# Mutating a nanobody against an excisionase-family protein

The starting design was a nanobody modelled against the helices and a short loop of an excisionase-family DNA-binding protein from Nitrobacteraceae. All structures and binding effects here came from computation, not measurement.

Target: MSPSQAIALEAPLVASPNQAMKTLLVSRETLYKLINAGELESYTEGKSRRITVASIDAYVKRRLATEAQRRADRGAARGGAAA

Starting nanobody: QVQLQESGGGLVQAGGSLRLSCAASGFTVSRVNMGWYRQAPGKEREFVAAIQFDGETDYADSVKGRFTISRDNAKNTVYLQMNSLKPEDTAVYYCAALLIEGGKIVHYWGQGTQVTVSS

Predicted structure:
Amino acid sequence: MSPSQAIALEAPLVASPNQAMKTLLVSRETLYKLINAGELESYTEGKSRRITVASIDAYVKRRLATEAQRRADRGAARGGAAA
Amino acid sequence: QVQLQESGGGLVQAGGSLRLSCAASGFTVSRVNMGWYRQAPGKEREFVAAIQFDGETDYADSVKGRFTISRDNAKNTVYLQMNSLKPEDTAVYYCAALLIEGGKIVHYWGQGTQVTVSS
């Protein structure tokens, strides 16, 4: 994000499907699987879909928290098994 | 500082193969989501492939079965193996990384490498 727009720019509350795909680094198929599974919040206006930026952020944070827990669990198992 | 440097692009005949590389610095590729996008002239960037921090991969329908994303953690590099290339694969290919900095999602992009597939 360029700082040249500091006073005129407000962070978008919603993202297009293309923007969400870029943010999450996923295919369109995977994006819609996430939407349909309720992992991302969205609404439709005609043929246009908007995904809330808050849900994108929450999803990424949930994935990172799950990975951190999985690594901690494997570390504990390895620490208990290693000697 | 975060840097992404693509290489391996070039001119290739239809049906040929190329392997793109994305060398990363300033972060560890196995701890983030990494991906490839491409952009043909006059078109928007489109998703090609991604590899997530947990190793799961994802592909656009148009490249499934032909392209493979992988990473070499020792070299801190992500690859895109492109087989059975078609003229419609002609584009600038960009490496991308999704990082979390200060609790926020931050995207980094490389400068791109040109792939041209001649018929």

Numbering runs sequentially along each chain rather than by an antibody scheme. The binder's Phe47 and Asp58 met the target's Leu25–Ser27 loop, while its Tyr37 hydrogen-bonded to the backbone of target Met21 and Lys22. Of the binder's variable loops, CDR2 also reached target Arg63, Leu64 and Glu67, and CDR3 lay across target Lys22–Leu25, Val60, Lys61 and Leu64. Each variant was made from, and compared with, the incumbent, the best design so far.

## Phe53 to Val

The binder's Phe53, in CDR2, rested against target Arg63, Leu64 and Glu67. In predicted binding, Val was an improvement over the starting design, and this variant became the incumbent. Val kept the Leu64 and Glu67 contacts but left Arg63, suggesting that a compact hydrophobic group suited this helix face.

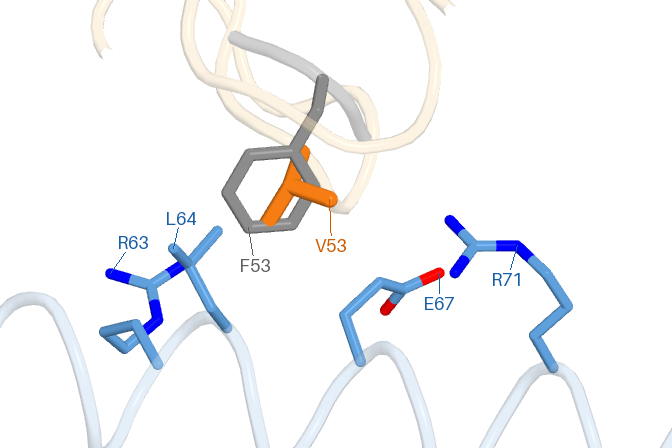
Phe53 to Val, with the old side chain gray, the new one orange, and target Arg63, Leu64, Glu67 and Arg71 blue. Each close-up shows one of several predicted models, with close polar atoms joined by dashes; some don't hold up in repeat predictions, and the text doesn't count them.

## His107 to Phe

In CDR3, His107 hydrogen-bonded to the backbone of target Lys22 and Thr23 and leaned on Thr23. With Phe, predicted affinity went down sharply. No reliable binding pose emerged, possibly because the Phe ring could not replace those hydrogen bonds.

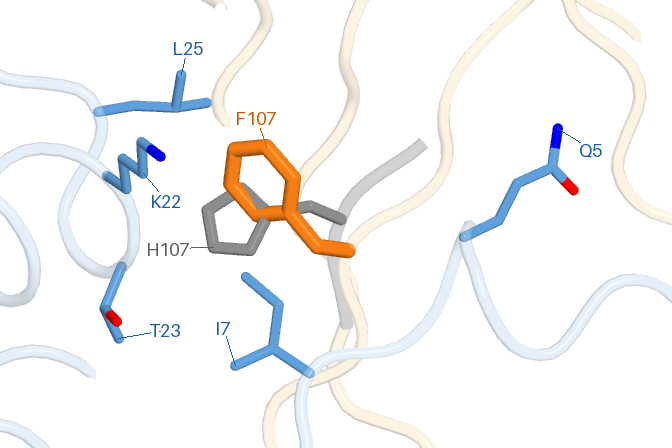
His107 to Phe, with target Gln5, Ile7, Lys22, Thr23 and Leu25.

## Ala97 to Trp and Leu98 to Val

Also in CDR3, Ala97 grazed target Leu25, while Leu98 nestled against Leu24, Leu25 and Val60. The binder was given Trp97 and Val98 together, and its computed affinity fell steeply. The complex could not be modelled with confidence. Trp may have crowded the site, or Val left a gap, but the two effects were not separated.

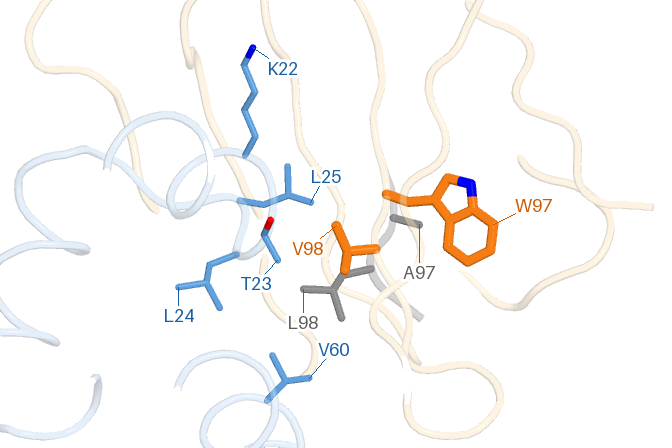
Ala97 to Trp and Leu98 to Val, with target Lys22 through Leu25 and Val60.

## Leu98 to Phe

The binder's Leu98, on that same hydrophobic patch, was next changed alone to Phe. The predicted call was far worse. The variant had no dependable pose, perhaps because a broad, rigid ring fitted poorly where a branched chain had sat.

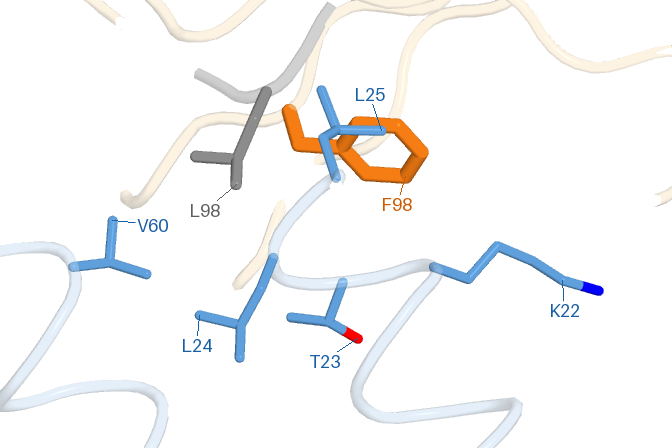
Leu98 to Phe, laid onto the earlier design's pose, with target Lys22 through Leu25 and Val60.

## Ser30 to Pro

Ser30, in CDR1, hydrogen-bonded through its backbone to target Arg71. In modelled binding, Pro was neither a gain nor a loss, so the incumbent stayed. Pro lost that bond and only brushed target Leu64, which binder Val53 no longer touched. In possible compensation, binder Val32 met target Val60 and Leu64, and binder Asn33 bonded to the backbone of target Leu25.

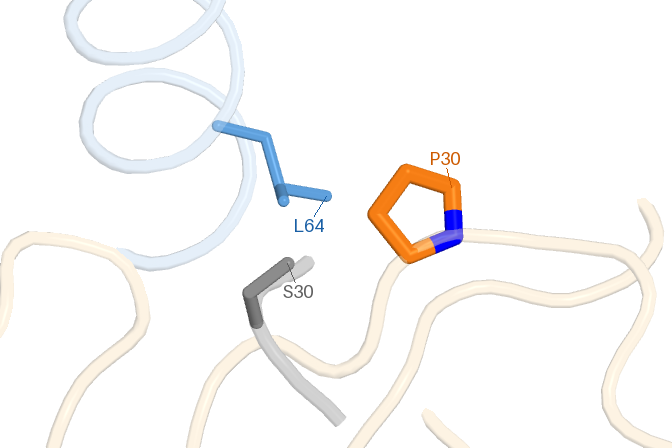
Ser30 to Pro, with the old binder laid onto the new pose and target Leu64 drawn.

## Asp54 to Tyr

Asp54, in CDR2, formed a salt bridge with target Arg63. Under the mutation to Tyr, expected affinity went down. Tyr lay against target Arg63, Thr66, Glu67 and Arg70, but this wider contact apparently did not repay the loss of negative charge beside the arginines.

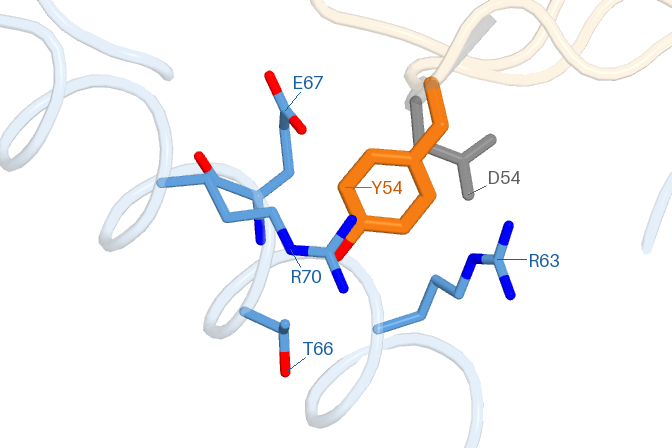
Asp54 to Tyr, with target Arg63, Thr66, Glu67 and Arg70.

## Val32 to Leu

Val32, in CDR1, had no lasting contact with the target in the incumbent. The binder received Leu there, and its predicted affinity fell. Leu made no consistent contact either, so the contacts did not explain the loss.

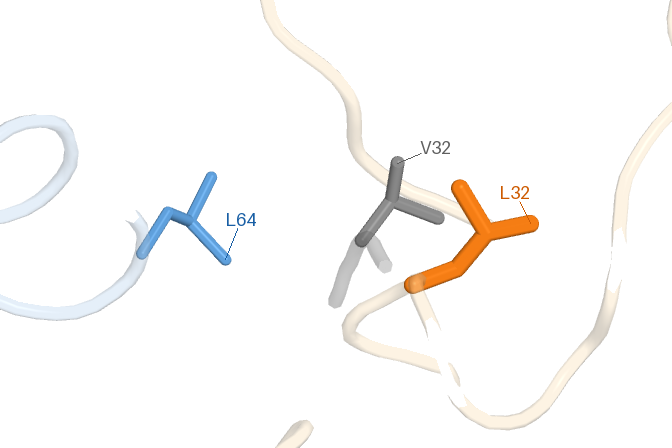
Val32 to Leu, with target Leu64.

## Ile100 to Glu and Gly103 to Asp

In CDR3, Ile100 pressed against target Lys61 and Leu64, and the backbone of binder Gly103 hydrogen-bonded to that lysine. For Glu100 and Asp103 together, the computed call was far worse, and no trustworthy pose was found. Acids near a lysine can look attractive, but Glu may have spoiled hydrophobic packing, or Asp may have strained a turn that needed glycine. Neither was tested alone.

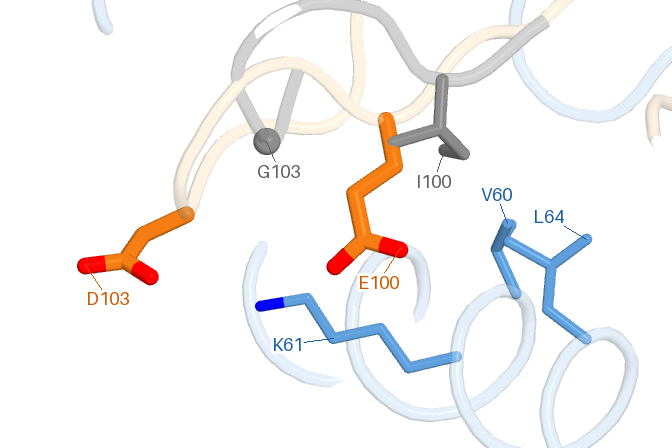
Ile100 to Glu and Gly103 to Asp, with target Val60, Lys61 and Leu64.

## Asn33 to Asp and His107 to Asn

Asn33, in CDR1, skimmed target Leu24 and Leu25, while binder His107 held the backbone of target Lys22 and Thr23. In predicted binding, Asp33 with Asn107 improved on the incumbent, and both were carried forward.

Asp33 formed a salt bridge with target Arg63, while binder Asp54 lost its own. Asn107 still touched target Thr23 and bonded to its backbone, though no longer to that of Lys22. Either the relocated charge pair or the smaller polar side chain may have helped, so the credit belonged to the two mutations jointly.

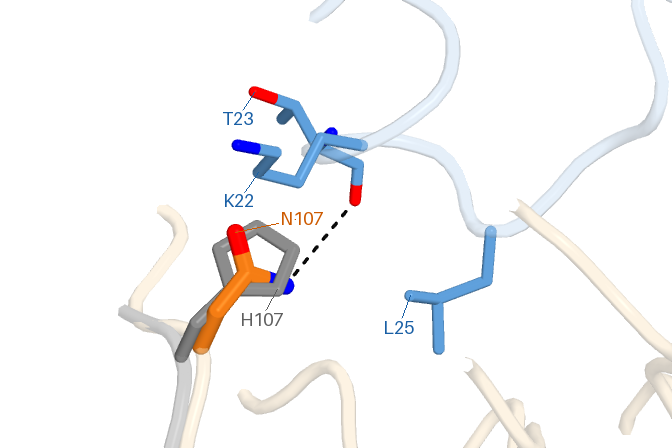
His107 to Asn, with target Lys22, Thr23 and Leu25.

## Ile105 to Leu

Ile105, in CDR3, sat against target Thr23, Ile56 and Val60. With Leu, modelled affinity went up, and the variant became the incumbent. Leu kept Ile56 and Val60 and left Thr23, so its branching perhaps suited that hydrophobic pair better.

Other shifts clouded the cause. Target Arg71 gained a hydrogen bond to the backbone of binder Val53, lost its packing with binder Arg31, and came near the like charge of the binder's own Arg71. Binder Leu98 also let go of target Leu24 and Leu25.

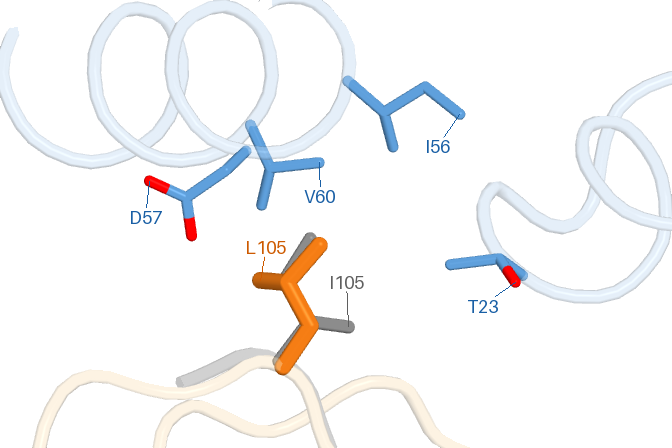
Ile105 to Leu, with target Thr23, Ile56, Asp57 and Val60.

## Asp58 to Tyr

Asp58, in CDR2, lay against target Ser27, hydrogen-bonding to its backbone and side chain and to target Thr30. The binder was modified with Tyr, and its predicted affinity fell a long way. Its placement became uncertain, probably because a bulky ring could not reproduce the carboxylate's close-set bonds.

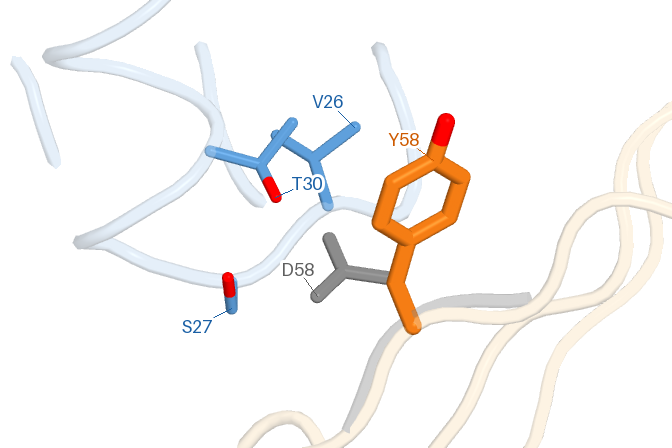
Asp58 to Tyr, laid onto the earlier design's pose, with target Val26, Ser27 and Thr30.

## Ser30 to Arg

Binder Ser30, still bonded through its backbone to target Arg71, became Arg. The predicted call was no real difference, and the incumbent stood. The bond survived, the new side chain lay along that arginine, and binder Asp54 gained contact with target Glu67. Repulsion between the positive charges may have offset the added packing.

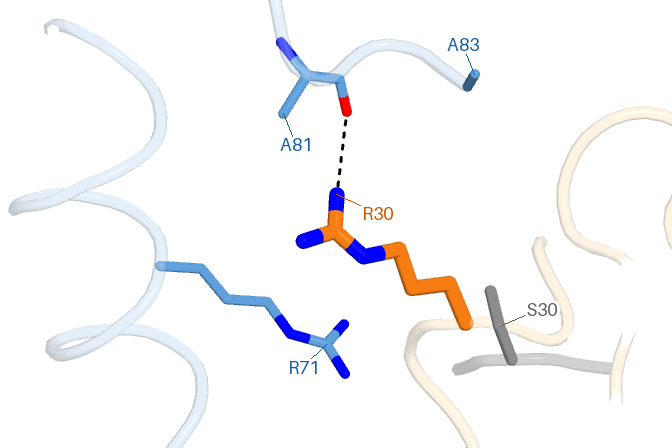
Ser30 to Arg, with target Arg71, Ala81 and Ala83.

## Asp58 to Glu

Binder Asp58, with its bonds to target Ser27 and Thr30, was lengthened by one carbon to Glu. In computed binding, this was a large step backward. Glu still bonded to Thr30 and the Ser27 backbone, but lost the Ser27 side-chain bond and packing. Binder Ala50, Lys64 and Trp109 also parted from target Leu25, Glu29 and Lys22, respectively. Since the charge was unchanged, the extra length likely disturbed the fit.

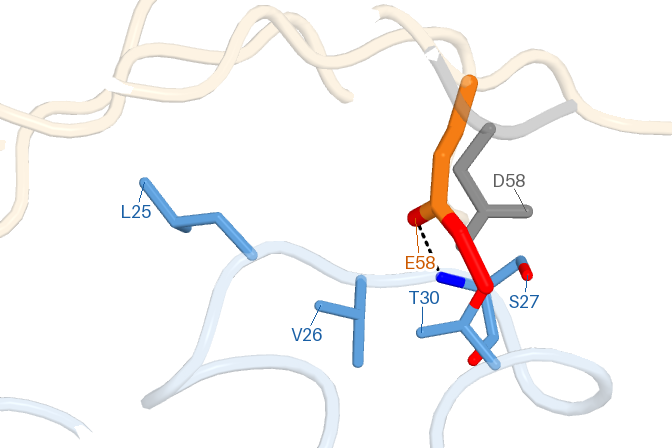
Asp58 to Glu, with target Leu25, Val26, Ser27 and Thr30.

## Ser30 to Tyr and Gly35 to Asn

In CDR1, the Ser30 backbone bonded to target Arg71, and Gly35 lightly touched target Leu25. Under Tyr30 and Asn35 together, predicted affinity went down greatly, leaving no convincing pose. Given the tolerance of position 30 in other variants, crowding by Asn35 was the likelier cause, though it was not isolated.

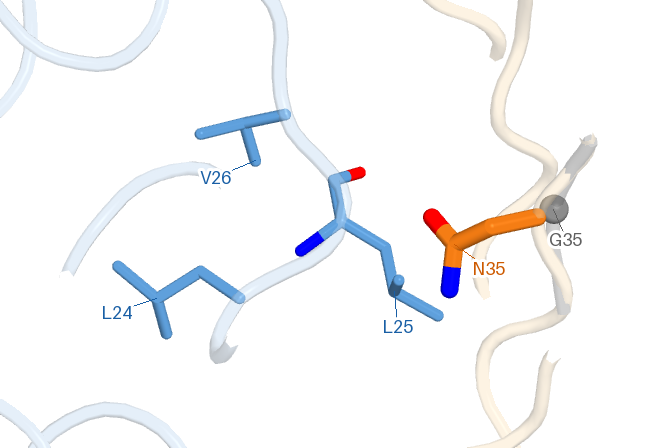
Gly35 to Asn, laid onto the earlier design's pose, with target Leu24, Leu25 and Val26.

## Asn107 to Leu

Binder Asn107 touched target Thr23 and hydrogen-bonded to its backbone. It was replaced by Leu, and expected affinity fell heavily. Leu instead met target Leu25 and made a backbone-to-backbone bond with target Ile7, while binder Ala96 lost contact with Leu25. As with Phe here, a nonpolar side chain seemed unable to stand in for a hydrogen bond.

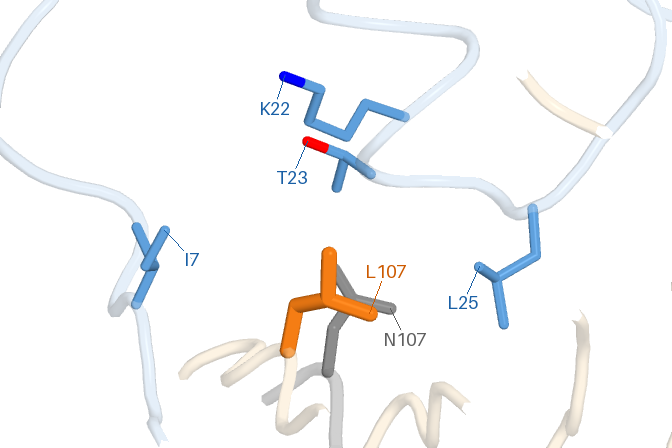
Asn107 to Leu, with target Ile7, Lys22, Thr23 and Leu25.

## Ser30 to Thr

Binder Ser30, the backbone partner of target Arg71, gained a methyl group to become Thr. The modelled call was about the same, so Ser stayed. Thr kept the bond, consistent with a contact that depended little on the side chain.

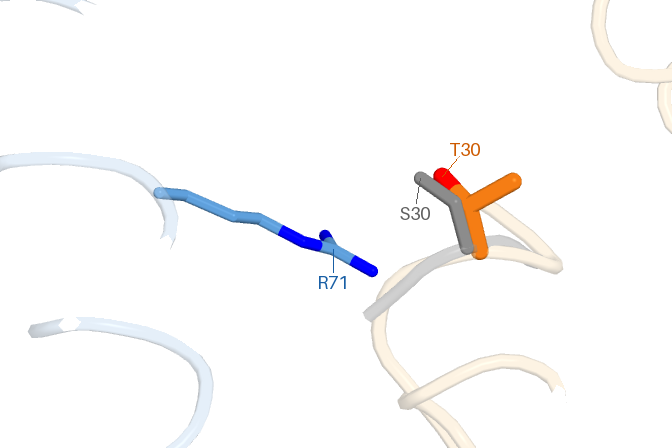
Ser30 to Thr in the binder, with target Arg71.

## The resulting design

The best design carried Asn33 to Asp, Phe53 to Val, Ile105 to Leu and His107 to Asn. It was predicted to bind far better than the start, with a confidently modelled interface.

Final nanobody: QVQLQESGGGLVQAGGSLRLSCAASGFTVSRVDMGWYRQAPGKEREFVAAIQVDGETDYADSVKGRFTISRDNAKNTVYLQMNSLKPEDTAVYYCAALLIEGGKLVNYWGQGTQVTVSS

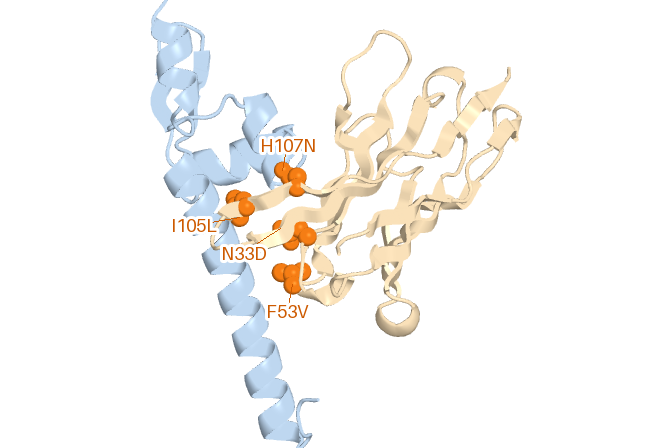
The whole final complex, with the target pale blue, the binder pale orange and side chains that differ from the start as orange spheres.

## What this target wants from a binder

The predictions favored precise polar contacts: Asp at binder position 58 for target Ser27 and Thr30, a hydrogen-bonding side chain at 107 for the target's Thr23 backbone, and an acid within reach of target Arg63, supplied in the end by binder Asp33.

Along the target helix bearing Ile56, Val60 and Leu64, they favored aliphatic side chains: binder Val53, Leu98, Leu105 and probably Ile100. The binder's Tyr37, Phe47 and Trp109 added aromatic packing, and its Lys64 paired with target Glu29, though none of these four was varied. Single mutations at binder position 30 made little difference.

The predictions disfavored longer side chains at binder position 58, nonpolar ones at 107, Phe at 98, Leu at 32, and trading the Asp54 salt bridge for Tyr packing. Added bulk at 35 or 97 and acids at 100 and 103 also looked risky, although that evidence came only from paired mutations.